Interviewer: The target is the DinB-like domain-containing protein from *Leadbetterella byssophila*, and the binder is a 75-residue minibinder. Here are the two sequences.
Target: MLLNDLVNQWIAQKENIYYLVNLPTHLLRKRREDGGWSALECIEHLNIYARMYLDSVEEAISASPDDDNSTFKSGLLGGYFARTMAPAGTKMKTFKSTDPQLVSFHHDVIDEFQKHLERWGILLEMARHKDLNKKRVAMVKLPLLRFKLGDMLHILINHQSRHLQQAMRVVG
Starting binder: MDDDDDDDLEDRAQKAMIKEWLQIAERFYKELREAFKKKKKKGDGDGEGKKALEEAIRAAREMIEALRQKKKKAR
How does the starting design sit?

Designer: Nobody has measured binding here: the structures are computed, and so is every verdict on binding. In the model, two binder helices lie against the target. On helix 1, the binder's Trp21 sits among the target's Tyr49, Tyr53, Phe81, Met85, Met139, Phe147 and Ile155, with a hydrogen bond to Tyr53. One residue back, the binder's Glu20 hydrogen-bonds to the target's His45, Tyr49, His159 and His163. Binder Ile24 and Phe28 continue along the target's Tyr80 side. Helix 2 adds Met63, against target Leu77, Phe81, Met139 and Leu145, and Leu67, against Met139 and Val140.

Interviewer: The first candidate carries Ala13→Arg/Ile24→Val/Lys70→Leu. Is the target bound less tightly?

Designer: No, more tightly, by prediction, so all three substitutions go into the baseline. Lys70 only grazes the target's Val140, while Leu70 rests on Val140 and Leu142. A greasy side chain plausibly suits those neighbors better than a charged one. Val24 keeps all of Ile24's contacts, and Arg13 lies near the target's Arg51, a like charge. The three arrive together, so none earns the credit alone.

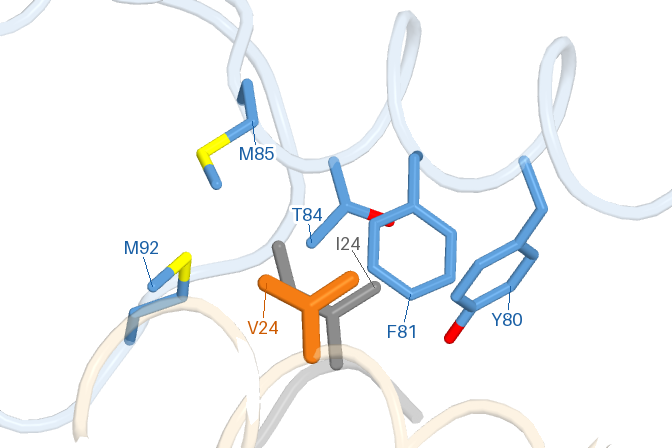
Ile24→Val beside the target's Tyr80, Phe81, Thr84, Met85 and Met92, with the old side chain gray, the new one orange and the target blue. Here and below, any dashes link polar atoms that lie close in one sampled model; the discussion ignores those that don't recur across predictions.

Interviewer: Next, Arg13→Glu/Met17→Val/Glu20→Arg/Phe28→Tyr. Is the interaction likely to be reinforced?

Designer: No, it is likely undermined, and by a large margin; the baseline stays. Glu20's hydrogen bonds to the target's three histidines and Tyr49 vanish, and Arg20 lies against Met85 and Met92 instead. Losing that polar network is a likely factor. Glu13 does gain a salt bridge with the target's Arg51, though it sits near Glu44, a like charge. Val17 trades Ile48 for Tyr53, and Tyr28 gives up Leu76.

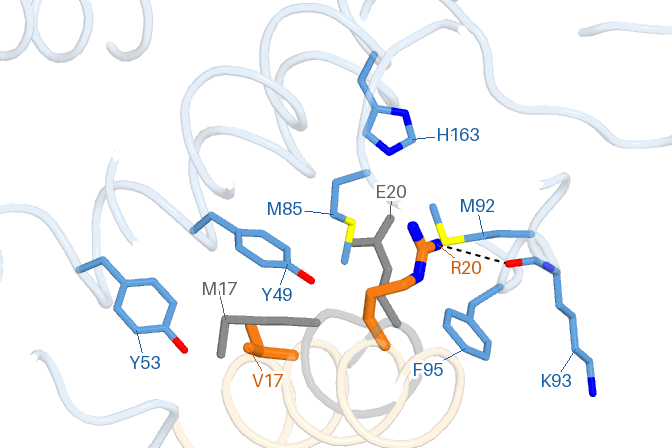
Glu20→Arg and Met17→Val near the target's Tyr49, Tyr53, Met85, Met92, Lys93, Phe95 and His163.

Interviewer: Arg13→Gln/Ala16→Phe/Met63→Leu/Leu70→Pro: better or worse than the baseline?

Designer: Worse, the model expects, so it is set aside. Leu63 keeps every target contact Met63 has. Phe16 holds Trp37 and adds Phe95, and Gln13 hydrogen-bonds to Arg51. The visible loss is at position 70, where proline has no steady contact with the target's Val140 or Leu142. Proline also fits poorly inside a helix, which may contribute.

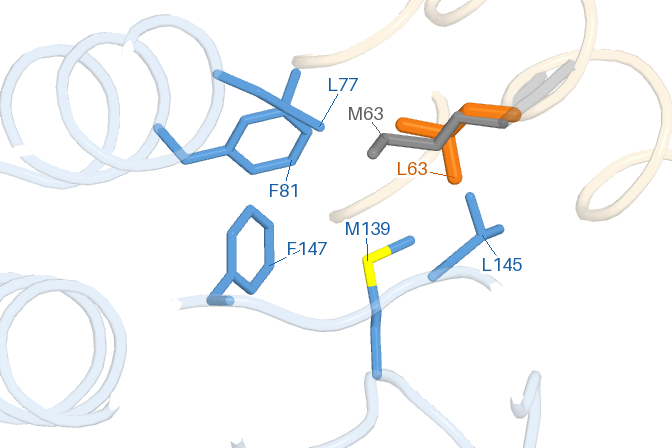
Met63→Leu facing the target's Leu77, Phe81, Met139, Leu145 and Phe147.

Interviewer: In what direction, if any, does Glu20→Lys/Trp21→Phe/Phe28→Tyr/Leu70→Met move binding?

Designer: Downward, and far, in the prediction; the baseline holds. The model settles on no trustworthy pose, so the new contacts can't be read. What is at stake is clear: Glu20's hydrogen bonds to the target's histidines, and Trp21's broad contact from Tyr49 across to Ile155. Lys20 reverses the charge and Phe21 cannot make Trp21's side-chain hydrogen bond to Tyr53, so either may matter.

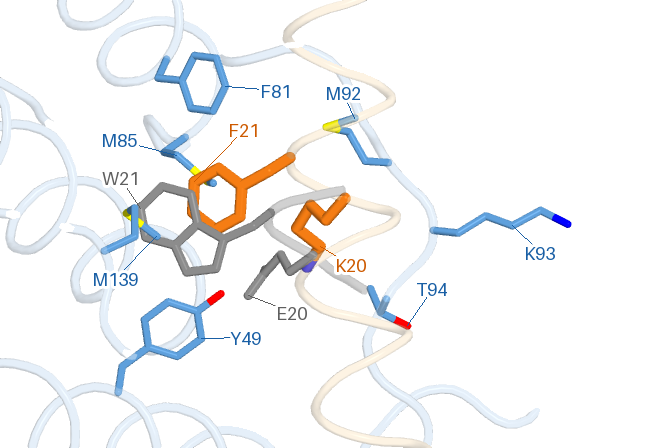
Trp21→Phe and Glu20→Lys near the target's Tyr49, Phe81, Met85, Met92, Lys93, Thr94 and Met139.

Interviewer: What consequence does Val24→Thr/Ala25→Asn/Met63→Arg have?

Designer: Binding becomes much weaker, according to the model, and the baseline is unchanged. Again there is no reliable pose. In the baseline, Val24 touches the target's Tyr80, Phe81, Thr84, Met85 and Met92, while Met63 covers Leu77, Phe81, Met139 and Leu145. All three substitutions add polarity around these mostly greasy surfaces, and the charge on Arg63 looks especially out of place. That is an inference, since nothing separates the three.

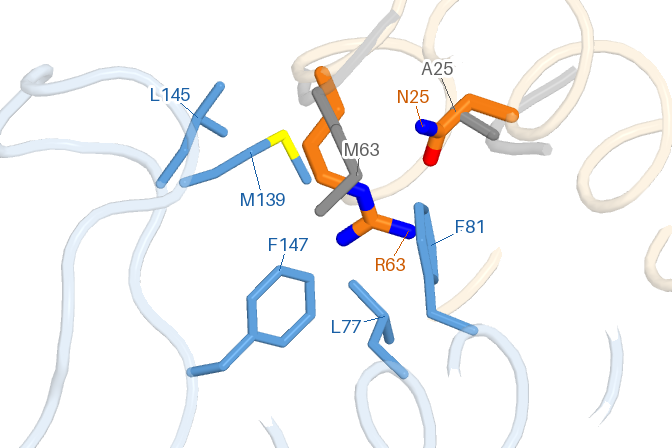
Met63→Arg and Ala25→Asn, laid onto the baseline's pose, by the target's Leu77, Phe81, Met139, Leu145 and Phe147.

Interviewer: Does Leu9→Ile/Ala16→Gly/Glu20→Gln/Trp21→Asp destabilize the complex?

Designer: Yes, the complex is likely destabilized, and heavily, so nothing carries forward. No dependable pose emerges here either. Asp21 would put a small, charged group where Trp21 lies among the target's aromatic and greasy residues, a probable reason for the drop. Gln20 also removes the negative charge facing the histidines. Ala16 touches the target's Trp37 in the baseline, while Leu9 has no steady contact to lose.

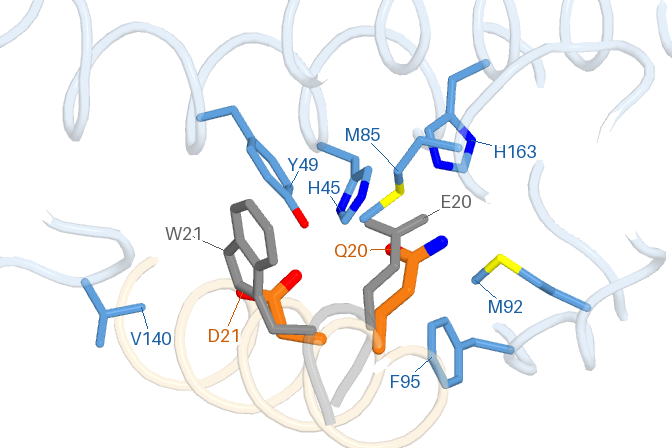
Trp21→Asp and Glu20→Gln, laid onto the baseline's pose, by the target's His45, Tyr49, Met85, Met92, Phe95, Val140 and His163.

Interviewer: Now Asp6→Arg/Asp11→Arg/Ala16→Gln/Phe28→Ala. Is the target bound less tightly?

Designer: No, more tightly, on the computed ranking, and all four substitutions join the baseline. Phe28 leaves the target's Leu76, Leu77 and Tyr80, and Ala28 rests on Phe81. The binder's Leu32 now reaches Leu76 and Tyr80, and Ala25 reaches Phe81. A smaller residue at 28 may give these neighbors room. Gln16 lies lightly among Trp37, His45, Phe95, Lys96 and Thr98. Arg6 and Arg11 make no steady contact, so their share is unclear.

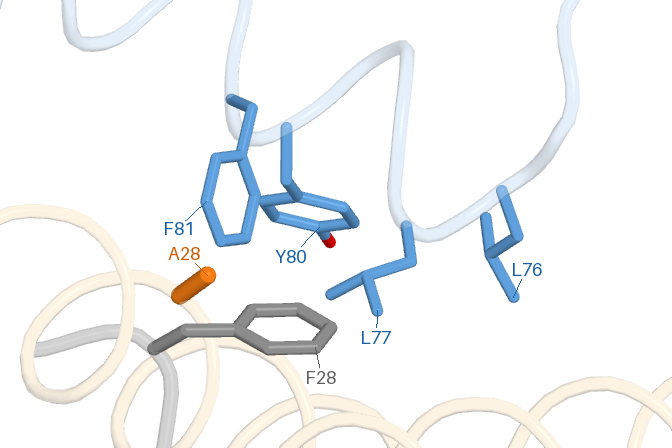
Phe28→Ala beside the target's Leu76, Leu77, Tyr80 and Phe81.

Interviewer: Against that updated baseline, is the interaction likely to be reinforced by Asp2→Ser/Met17→Ala/Gln23→Glu?

Designer: No, likely undermined, so the baseline stays. Ala17 keeps the target's Tyr49 but loses Ile48 and Met52. Glu23 loses Gln23's hydrogen bond to the backbone of Lys93, and the binder's Arg13 loses its salt bridge with Asp99. The shorter side chain at 17 probably fills less of its pocket. Position 2 touches nothing before or after.

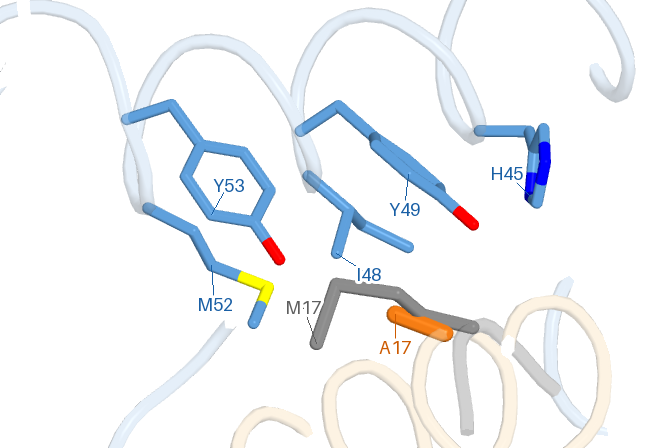
Met17→Ala near the target's His45, Ile48, Tyr49, Met52 and Tyr53.

Interviewer: Is Arg12→Lys/Ala52→Val/Ala56→Tyr/Leu70→Ile better or worse than the baseline?

Designer: Worse, as modeled, and not kept. Arg12 has a salt bridge with the target's Asp99, whereas Lys12 finds no steady partner despite its matching charge. Tyr56 still meets Leu76, but the binder's Leu53 loses that residue and Met63 loses Leu77. Ile70 swaps Val140 for Leu142. Added bulk at 52 and 56 may disturb helix 2's fit, though the mixture hides each contribution.

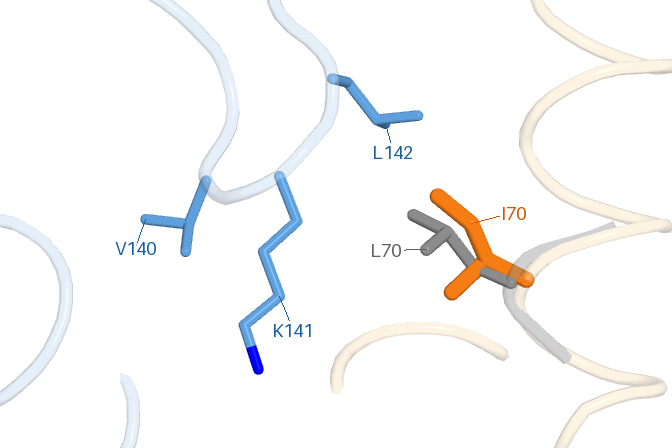
Leu70→Ile by the target's Val140, Lys141 and Leu142.

Interviewer: In what direction does Met17→Ala/Ala28→Phe/Ala52→Leu move binding?

Designer: Downward, with a large predicted drop; the baseline stands. Ala17 again keeps only Tyr49. Phe28 returns to the target's Leu77 and Tyr80, but the binder's Ala25 loses Phe81, and Arg12 loses its salt bridge with Asp99. Leu52 gives up a light touch on Leu76. The larger ring at 28 may crowd its neighbors, in keeping with the gain seen when it was removed alongside other changes.

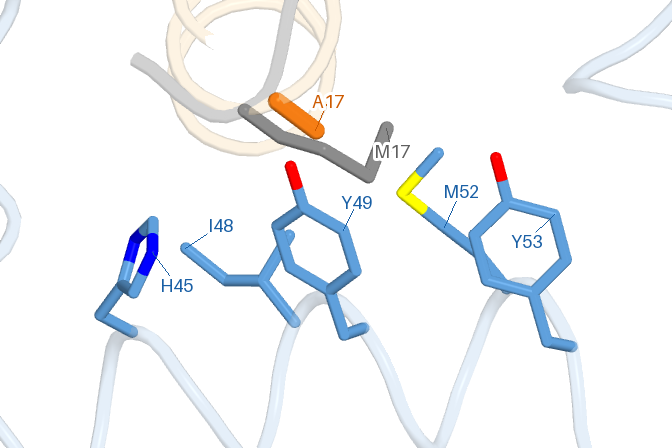
Met17→Ala, with the target's His45, Ile48, Tyr49, Met52 and Tyr53.

Interviewer: What consequence does Met17→Ile/Gln23→Glu/Met63→Arg/Leu67→Tyr have?

Designer: Much weaker binding is predicted, and the baseline is untouched. The model gives no pose worth reading. In the baseline, Met63 lies against the target's Leu77, Phe81, Met139, Leu145 and Phe147, and Leu67 against Met139. A charged Arg63 suits that greasy patch badly, which is a likely but unisolated cause.

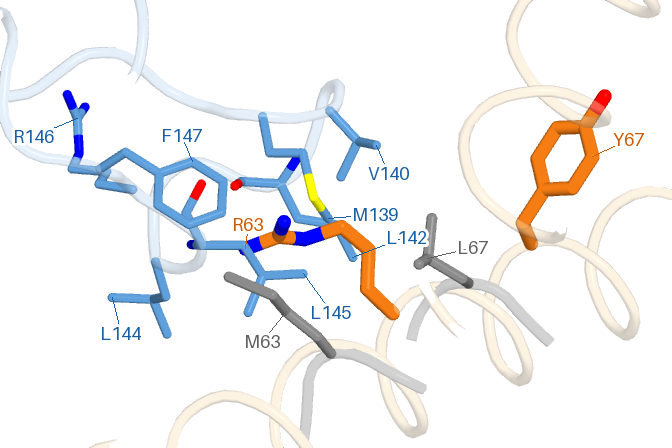
Met63→Arg and Leu67→Tyr, laid onto the baseline's pose, by the target's Met139, Val140, Leu142, Leu144, Leu145, Arg146 and Phe147.

Interviewer: Does Leu9→Ile/Lys19→Gln/Phe36→Leu destabilize the complex?

Designer: No, its stability likely stays about the same, and the baseline is retained. Ile9 keeps the target's Asp99 but drops Leu102. Gln19 still rests on Phe95, as Lys19 does, and position 36 has no steady contact either way. With so little changed at the interface, a level result is unsurprising.

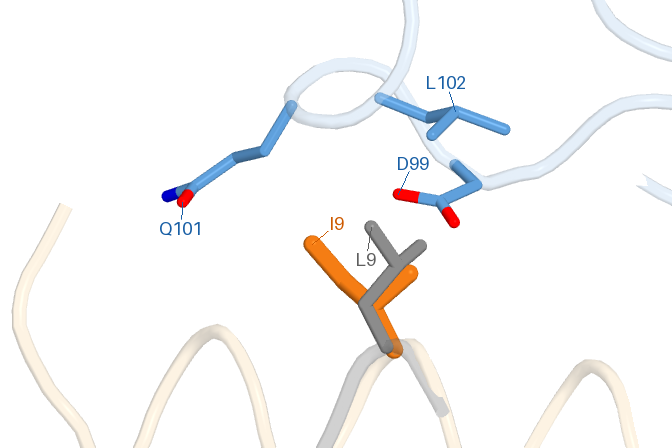
Leu9→Ile near the target's Asp99, Gln101 and Leu102.

Interviewer: Is the target bound less tightly after Glu10→Gln/Gln16→Glu/Glu20→Lys?

Designer: Yes, far less tightly, the prediction says, so the baseline remains. Gln10 loses the salt bridge with the target's Arg51, and Glu16 sits near Asp99, a like charge. Lys20 keeps hydrogen bonds to His45, His159 and His163 but loses the one to Tyr49. Poorer charge matching is a reasonable explanation overall, with no way to rank the three.

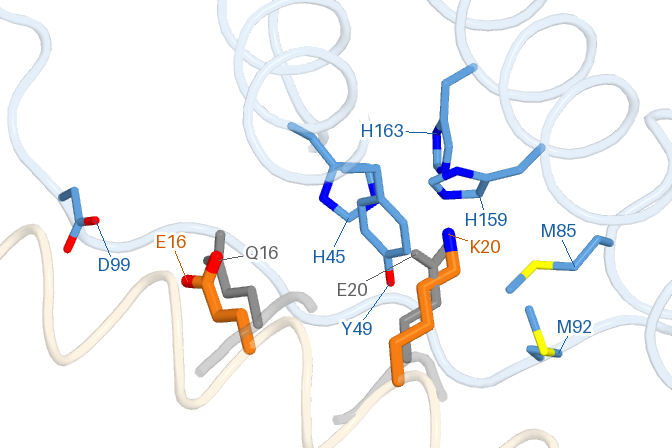
Glu20→Lys and Gln16→Glu around the target's His45, Tyr49, Met85, Met92, Asp99, His159 and His163.

Interviewer: Is Met17→Ala/Trp21→Val/Val24→Trp likely to reinforce the interaction?

Designer: No, likely undermine it severely; the baseline stays. The pose is too uncertain to describe. Val21 is far smaller than the tryptophan it replaces and cannot hydrogen-bond to the target's Tyr53 through its side chain. Trp24 is far larger than the valine that sits by Phe81, Thr84, Met85 and Met92. Those size mismatches are probable contributors.

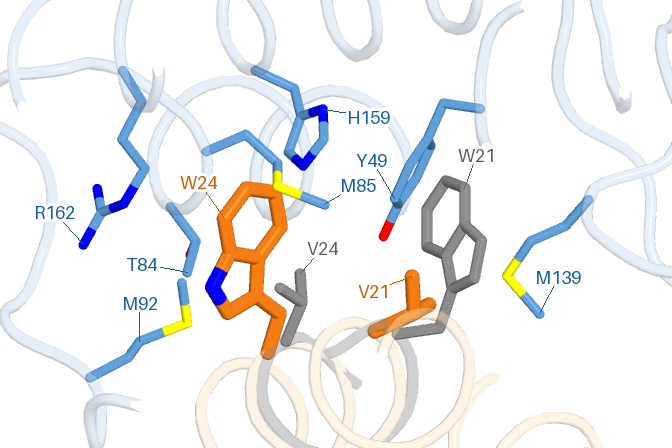
Trp21→Val and Val24→Trp, laid onto the baseline's pose, by the target's Tyr49, Thr84, Met85, Met92, Met139, His159 and Arg162.

Interviewer: Val24→Ile/Ala25→Ile/Ala60→Ser looks conservative. Better or worse than the baseline?

Designer: Far worse, in the model's estimate, and not adopted. The contacts don't explain it well. Ile24 keeps Val24's target contacts and adds Tyr80, and Ile25 keeps Phe81 and adds Leu77. The binder's Glu31 even gains a hydrogen bond to Tyr80. On the other side, Ala28 shifts from Phe81 to Tyr80, and Leu32 loses Tyr80. Crowding from the extra bulk is possible, no more.

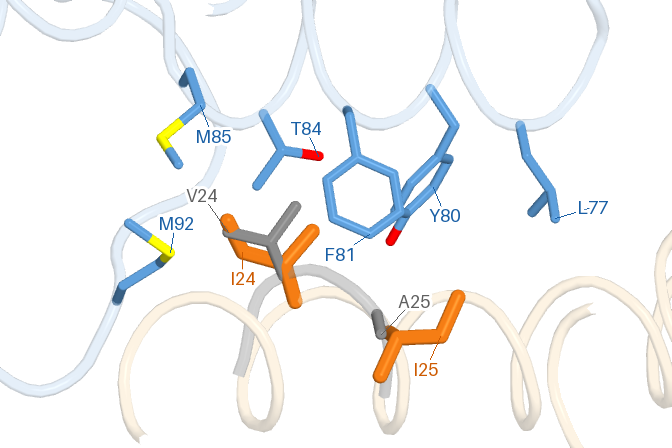
Val24→Ile and Ala25→Ile against the target's Leu77, Tyr80, Phe81, Thr84, Met85 and Met92.

Interviewer: In what direction, if any, does Gln16→Tyr/Leu32→Ala/Leu70→Asp move binding?

Designer: No clear direction; it is predicted to stay put, and the baseline is kept. Tyr16 packs against the target's Trp37 and Phe95 and hydrogen-bonds to the backbone of Lys96. Ala32 loses Leu76, Asp70 leaves Val140 for a faint touch on Lys141, and Arg13 loses its salt bridge with Asp99. Glu31 gains one with Arg83. Gains and losses may simply offset each other.

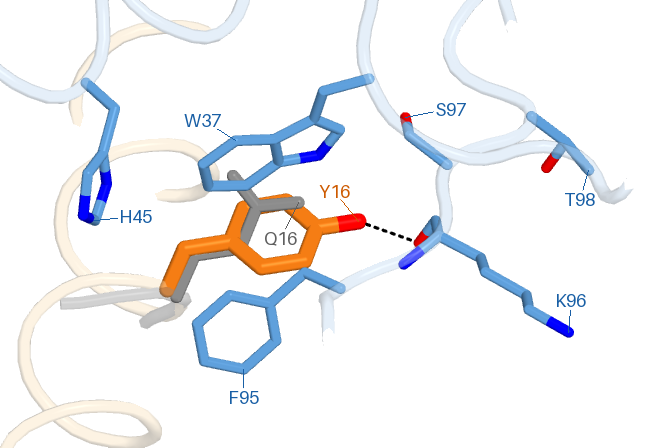
Gln16→Tyr among the target's Trp37, His45, Phe95, Lys96, Ser97 and Thr98.

Interviewer: What consequence does Trp21→Tyr/Arg27→Leu/Ala56→Tyr have?

Designer: Binding becomes much weaker, by prediction, leaving the baseline in place. Tyr21 keeps the hydrogen bond to the target's Tyr53 and most of the packing, but exchanges Ile155 for Val140. Leu27 loses Thr84, Ala28 loses Phe81, and Leu53 loses Leu76. Tyrosine's smaller ring system may fill the site less well, though the companion changes blur that reading.

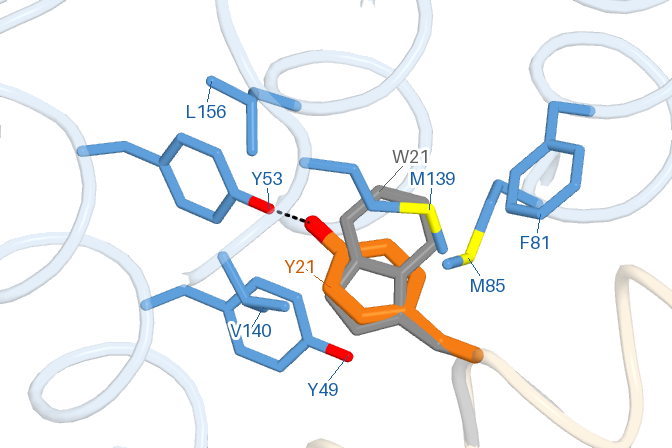
Trp21→Tyr within the target's Tyr49, Tyr53, Phe81, Met85, Met139, Val140 and Leu156.

Interviewer: And Glu10→Asp/Ala56→Ile/Ala59→Leu: does it destabilize the complex?

Designer: Yes, likely so, and the baseline is not replaced. The contacts account for little of this. Asp10 keeps the salt bridge with the target's Arg51, and Ile56 still meets Leu76. Trp21 even gains Phe147 and Met152. The losses are Leu53's contact with Leu76 and Met63's with Phe147. Extra bulk on helix 2 may be unwelcome, but that is tentative.

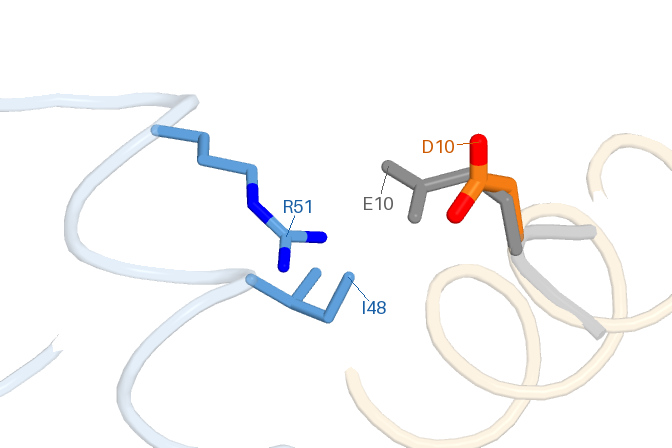
Glu10→Asp beside the target's Ile48 and Arg51.

Interviewer: Which design finishes on top?

Designer: The baseline carrying Ala13→Arg, Ile24→Val, Lys70→Leu, Asp6→Arg, Asp11→Arg, Ala16→Gln and Phe28→Ala. It is predicted to bind far better than the starting design.
Final binder: MDDDDRDDLERRRQKQMIKEWLQVAERAYKELREAFKKKKKKGDGDGEGKKALEEAIRAAREMIEALRQLKKKAR

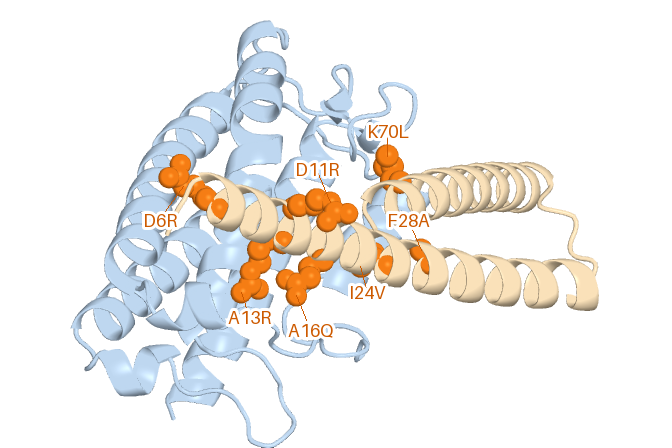
The whole final complex, with the target pale blue, the binder pale orange and the side chains that differ from the start shown as orange spheres.

Interviewer: So what does this target want from a binder?

Designer: The predictions favor a large aromatic at binder position 21, ideally tryptophan, among the target's Tyr49, Tyr53, Phe81, Met85 and Met139. Phe, Tyr, Val and Asp all appear in candidates that fall far behind. Beside it, they favor glutamate at 20, facing His45, Tyr49, His159 and His163; Arg, Lys and Gln there all accompany large drops.

Around that center, they favor methionine at 17 and 63, and a small valine at 24. Arginine at 63 looks especially risky. Alanine suits 25 and 28, where bulkier replacements coincide with losses. At the edges, Glu10 pairs with the target's Arg51, Arg12 and Arg13 with Asp99, and Gln23 with the backbone of Lys93.

Some positions look tolerant. Position 16 takes Gln or Tyr, but Glu there sits near Asp99 in a losing candidate. Leucine at 70 arrives with a gain, yet aspartate there belongs to a candidate that breaks even, so its value is uncertain. Helix 2 seems best left slim at 52 and 56. Nearly all of this comes from substitutions made together, so each preference is a lead to test singly, not a settled rule.